# Shaping a nanobody against a MerR family regulator

Target, a MerR HTH family regulatory protein from Bacillales (possibly one domain of it): MRLTASKFAKLADTMARTLRHYRQLGILVPPHKNEKNHYIYVNADFKRLHEIQLLLPKHTMEFLKEAFEVLNSKNNSSLQD

Starting nanobody (VHH): QVQLQESGGGLVQPGGSLRLSCAASGSLSDFLLVGWYRQAPGKQRELVAAIDSDGSSGYADSVKGRFTISRDNAKNTVYLQMNSLKPEDTAVYYCTAFRNSVGQHYWGQGTQVTVSS

Predicted starting complex, target first:
């Protein structure tokens, strides 16, 4: 099965933004792109995501979420983005 | 397997500076994400800074512009430079790190920072 980030996120009950963060951090990086240069997720990526979600304690998931918030908090002080 | 050791805490006057260090006893080569939390007595723990494997950093609003997180891969150490310290920065500061393989998450034991006149 070959899925775009948005379709994979929907099937995995997660957000495309979460998948982007996992790619940026290198913890889930799909090796495939289509001819339009979009990332393509396959069955092995479901297994890897499942391992990440089931093996991580609640306090670790909280750290990841909080860290992603501060890392992605761009110049919000401008109030334009 | 990996241990994190904080150092550099202490007593400092308001407006002063401290540099905290978080050294790993093992390899940091696979750490994707390192952060600094702080906890004052009777308060909830707060993430104040984080740095990723690419060197991108982020900060809580309460410390933005005053604190700088950095990473020295050659020394397996992450730093928190704290400038313009205020009494409300008084807390135990904890280093924490997430390793990409097997999803391992490590914590230091903490270092006390006290900002007092």

The site is mostly helical and hydrophobic. It includes target L25, I27, L55, L56, F63, L64, A67, F68, V70 and L71, along with polar residues such as T60, E66 and S73. Numbering runs sequentially along each chain, without an antibody scheme.

All structures and binding outcomes here are computed, and none has been measured. Each variant is built on, and compared with, the best design so far, called the parent.

## CDR2 and the neighboring loops

L32T+D52I+G58V makes binder CDR1 more polar and CDR2 more hydrophobic. The starting nanobody cannot be placed reliably on the target, so its residues have no assignable contacts. The combination is predicted to be affinity-reducing. Its placement is also uncertain, leaving the loss unexplained.

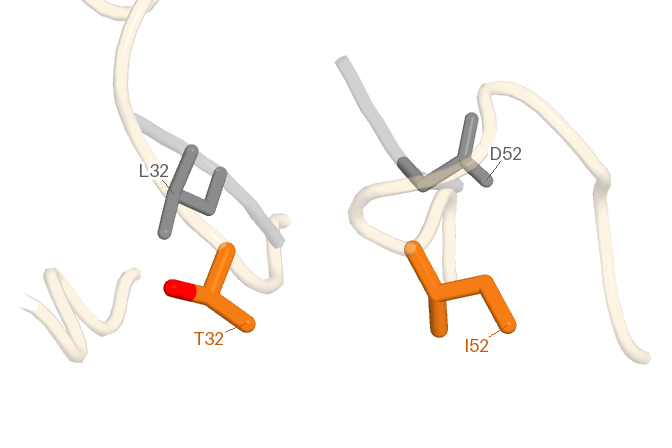
L32T+D52I, with the old binder overlaid on the new pose, old side chains gray and new ones orange; target residues, blue in close-ups, are too distant to appear here. In every panel, a dashed line is a polar contact in that particular model; the text goes by what most predictions agree on, which may be fewer bonds.

S57T+G58T+G103F puts two threonines in CDR2 and an aromatic ring in CDR3, again with no known contacts to replace. Modeling suggests that the binder loses affinity. No dependable pose emerges to show why.

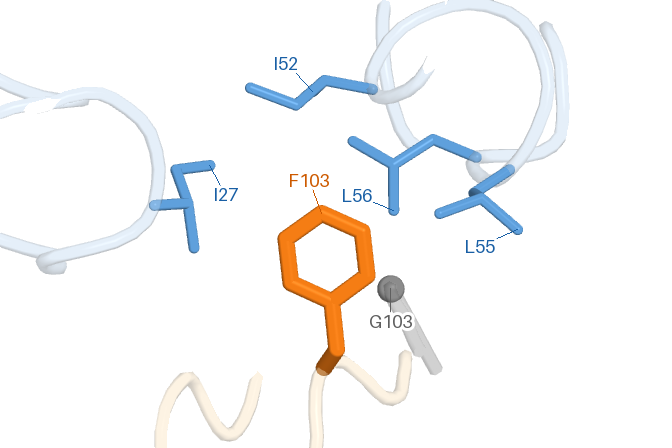
G103F with target I27, I52, L55 and L56.

G35Y+G58S+Y59A adds a ring to CDR1 of the same unplaced parent, while CDR2 gains a hydroxyl at one position and loses a ring at the next. The predicted binding verdict is unfavorable. The geometry stays unresolved, and no single substitution can be blamed.

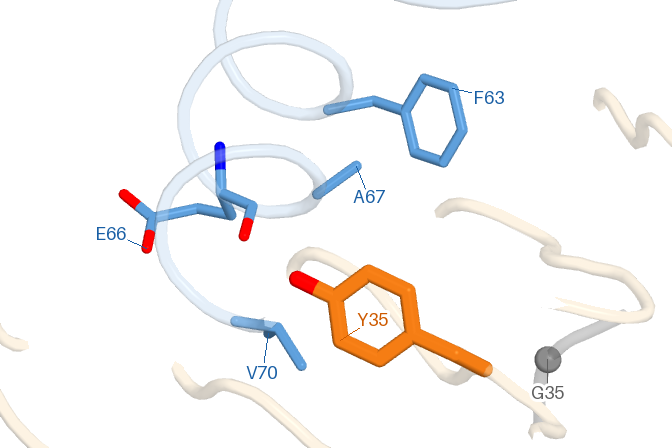
G35Y with target F63, E66, A67 and V70.

G35N+T96S introduces an amide in CDR1 and trims a methyl group from CDR3, neither at an established contact. This variant is predicted to bind more weakly than the parent. It too lacks a credible pose, and the starting sequence stays.

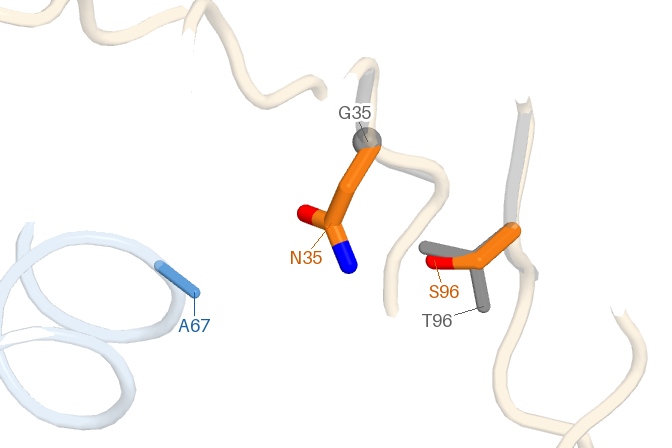
G35N+T96S near target A67, with the old binder overlaid on the new pose.

S56D+N100P+G103L gives the starting nanobody an acid in CDR2, plus a proline and a leucine in CDR3. The set is computed to be affinity-enhancing and becomes the parent.

There is now a pose to read: binder L103 rests against target I27 and L56, binder P100 grazes target L25 and I27, and binder D56 just reaches target L71. Leucine plausibly supplies a hydrophobic anchor while proline stiffens the loop, although their contributions cannot be separated from that of the aspartate.

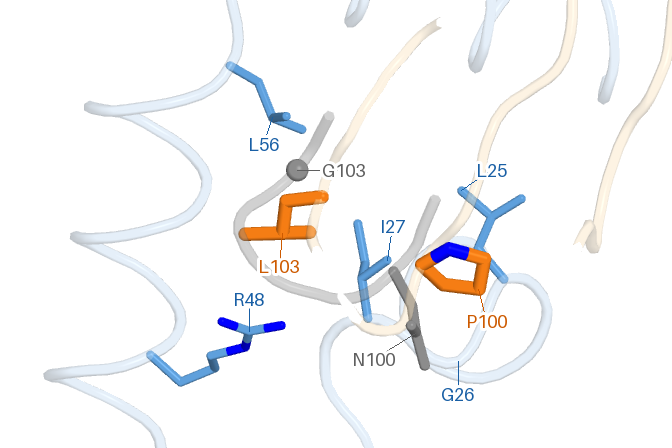
G103L and N100P with target L25, G26, I27, R48 and L56.

## CDR3 and the hydrophobic patch

I51D+L103Y changes a CDR2 isoleucine that brushes target L71 and the leucine lying on target I27 and L56. In the model, the binder loses affinity. Its pose becomes uncertain too. Binder position 51 usually points into the nanobody core, where a charge would be costly, and tyrosine may fit the patch less well than leucine.

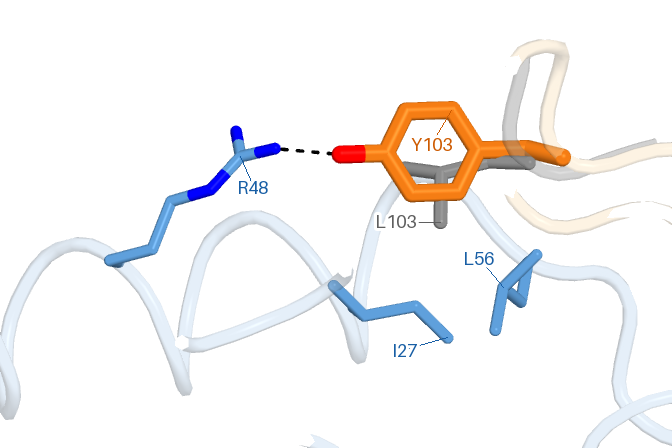
L103Y with target I27, R48 and L56.

G35L+F98N replaces a glycine that skims target F63 and a phenylalanine nestled among target L56, T60, F63 and L64. The computed verdict is strongly unfavorable. No reliable pose remains. Trading a well-packed ring for a small polar amide is a likely cause, though the added leucine could also crowd the interface.

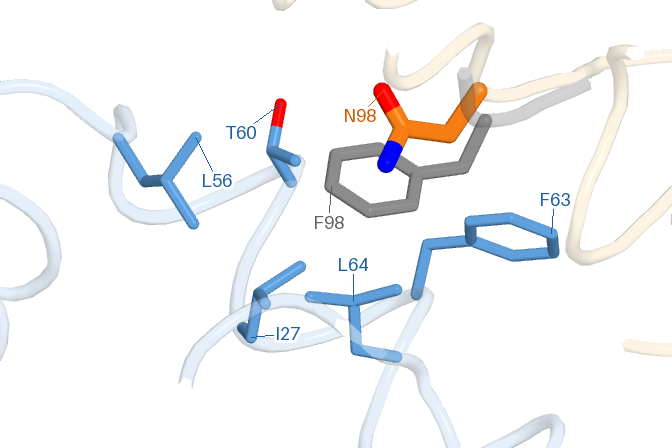
F98N overlaid on the parent's pose, with target I27, L56, T60, F63 and L64.

F98W+L103W enlarges the two CDR3 side chains that share target L56 and between them cover target I27, T60, F63 and L64. The variant is expected to be a weaker binder than the parent. Its contacts cannot be assigned, but since both positions stay hydrophobic, size or shape is the probable problem at one or both.

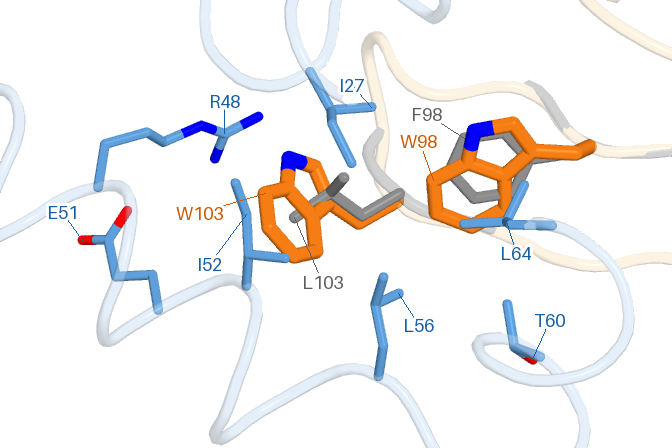
F98W+L103W overlaid on the parent's pose, with target residues including I27, L56, T60 and L64.

## CDR1 and the CDR2 edge

L32F alters a CDR1 leucine that leans on target L25. The prediction is essentially affinity-neutral, so the parent is kept. The ring meets both target Q24 and L25, which suggests that covering more surface here brings little benefit.

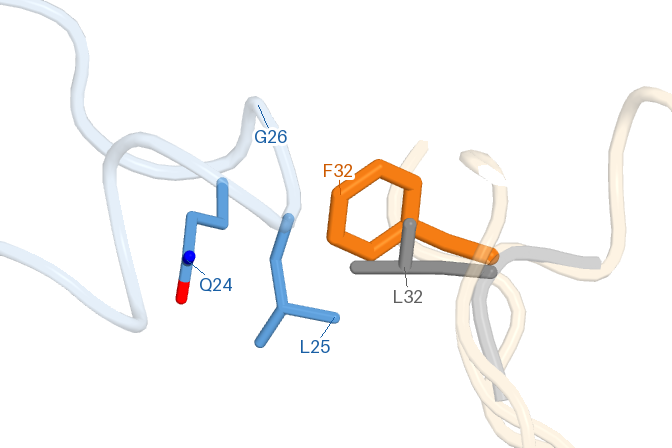
L32F with target Q24, L25 and G26.

L33F+G58R+L103P affects three contacts: binder L33 sits on target F63 and A67, binder G58 lightly touches target V70 and L71, and binder L103 covers target I27 and L56. Modeling suggests a large loss of affinity. The binder no longer has a trustworthy placement. Arginine brings bulk and charge to a nonpolar edge, proline may distort CDR3, and phenylalanine may overfill its space, so any of them could contribute.

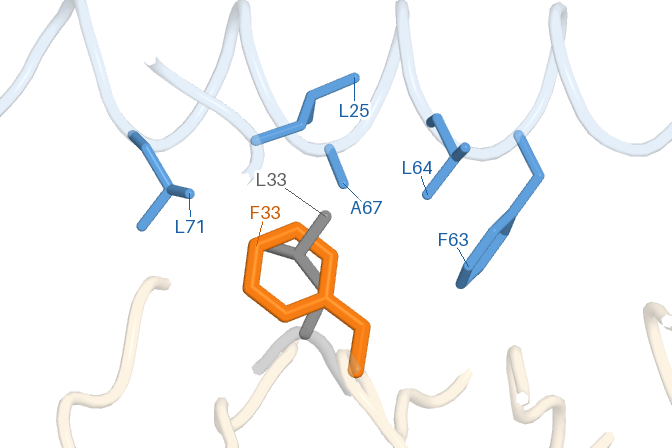
L33F with target L25, F63, L64, A67 and L71.

L32V+L33F+G35L reshapes CDR1, where the two leucines contact target L25, F63 and A67 and the glycine only grazes target F63. The modeled verdict is unfavorable. Without a clear pose, crowding around target F63 by the two larger side chains is only a guess.

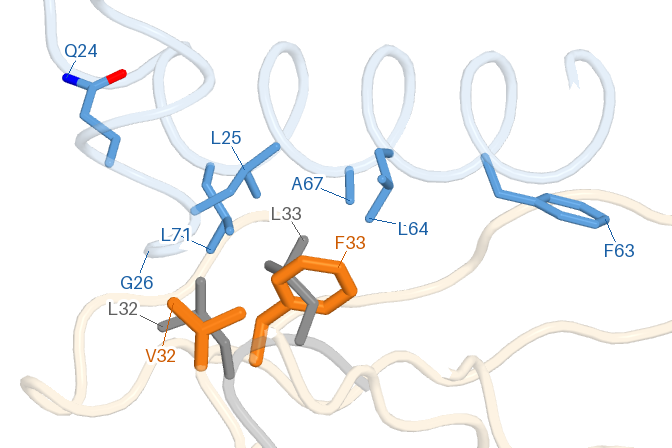
L33F and L32V with target residues including Q24, L25, F63 and A67.

G58W puts the largest side chain where the binder's glycine passes close to target V70 and L71. This variant is predicted to bind far more weakly than the parent. The one substitution is enough to leave the pose undefined. CDR2 probably lies too near the target helix to accommodate an indole, or it may need glycine's backbone freedom.

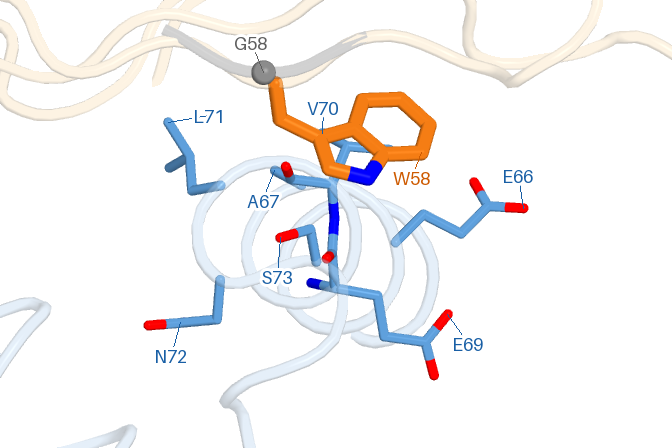
G58W overlaid on the parent's pose, with target residues including E66, A67, V70 and L71.

L32F+G58W+F98N combines changes at the contacts with target L25, with target V70 and L71, and with the patch around target F63. It is computed to be strongly affinity-reducing. Placement is again unreliable. Since L32F alone is about neutral, G58W could account for the loss, and the share of F98N remains unknown.

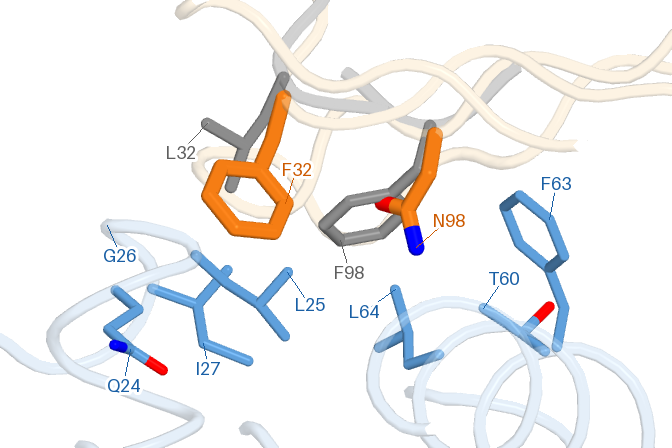
F98N and L32F overlaid on the parent's pose, with target residues including L25, T60, F63 and L64.

L32G removes the CDR1 side chain that rests on target L25. Modeling suggests a large gain in affinity, and this variant becomes the parent.

Binder G32 now makes only glancing contact with target L25, while binder P100 settles firmly against that leucine. Removing the side chain, or freeing the backbone, may let CDR3 seat better. That would also fit the neutral prediction for phenylalanine, which keeps the space occupied. A residue can touch the target and still stand in the way of a better arrangement.

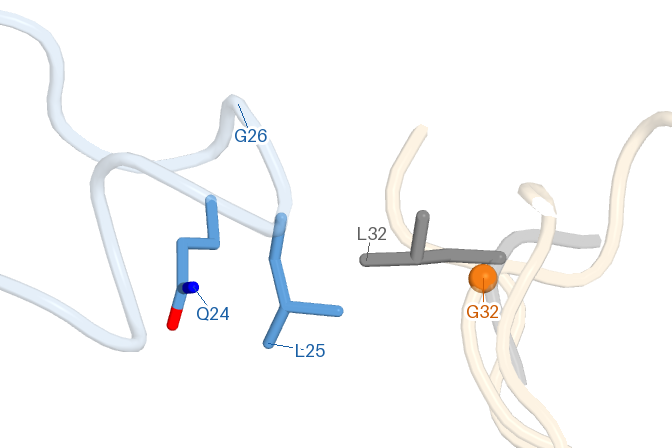
L32G with target Q24, L25 and G26.

## The interface periphery

F31M+R99E changes a CDR1 and a CDR3 residue, neither in steady contact with the target. The predicted verdict is favorable, and both substitutions are carried forward. The new residues have no steady contact either, but binder framework K64 gains a hydrogen bond to target S73. An indirect effect through loop shape or overall charge is possible; the local contacts do not explain it.

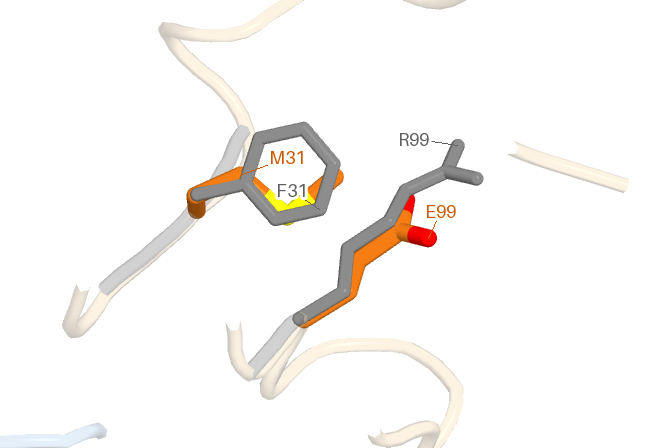
F31M+R99E, with no target residue near enough to be drawn.

V34A+S57A trims two binder residues that lightly touch target F63 and L71, respectively. Predicted binding is about the same as for the parent, which is retained. Both alanines keep those faint contacts, suggesting that the removed atoms contribute little.

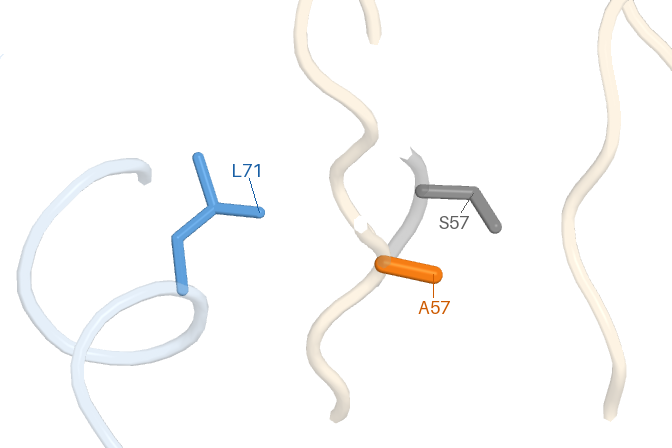
S57A with target L71.

## The whole interface

The best design carries F31M+L32G+S56D+R99E+N100P+G103L. It has a confidently modeled interface and is predicted to bind far better than the starting nanobody.

Its sequence: QVQLQESGGGLVQPGGSLRLSCAASGSLSDMGLVGWYRQAPGKQRELVAAIDSDGDSGYADSVKGRFTISRDNAKNTVYLQMNSLKPEDTAVYYCTAFEPSVLQHYWGQGTQVTVSS

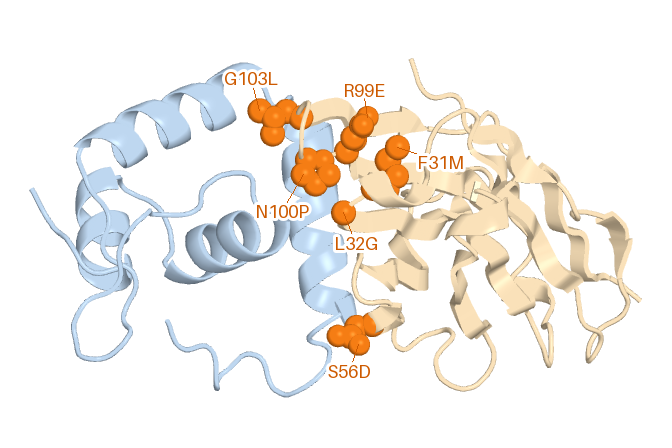
The final complex, with the target pale blue, the binder pale orange and side chains that differ from the start as orange spheres.

The predictions favor a closely fitted hydrophobic surface around target F63. Binder L33 covers target L25, F63, L64, A67 and F68, while the ring of binder F98 spans target L25, L56, T60, F63 and L64. Binder L47, A50 and T96 complete the packing around target F63 and A67. Next to this core, the models favor a leucine at binder 103 against target I27, L55 and L56, and a proline at binder 100 against target L25.

Hydrogen bonds border the patch, from binder Y37 to target E66, binder H105 to target T60, and binder K64 to target S73. These positions appear to suit side chains with polar tips, though no variant tests them directly.

The clearest single-position preferences are for glycine: over leucine or phenylalanine at binder 32, and over tryptophan at binder 58. With less certainty, because the substitutions come in combinations, the predictions favor M31 with E99 in the binder. On the same footing, they argue against larger residues at binder 33 and 35, a charge at 51, asparagine or tryptophan at 98, and aromatics or proline at 103.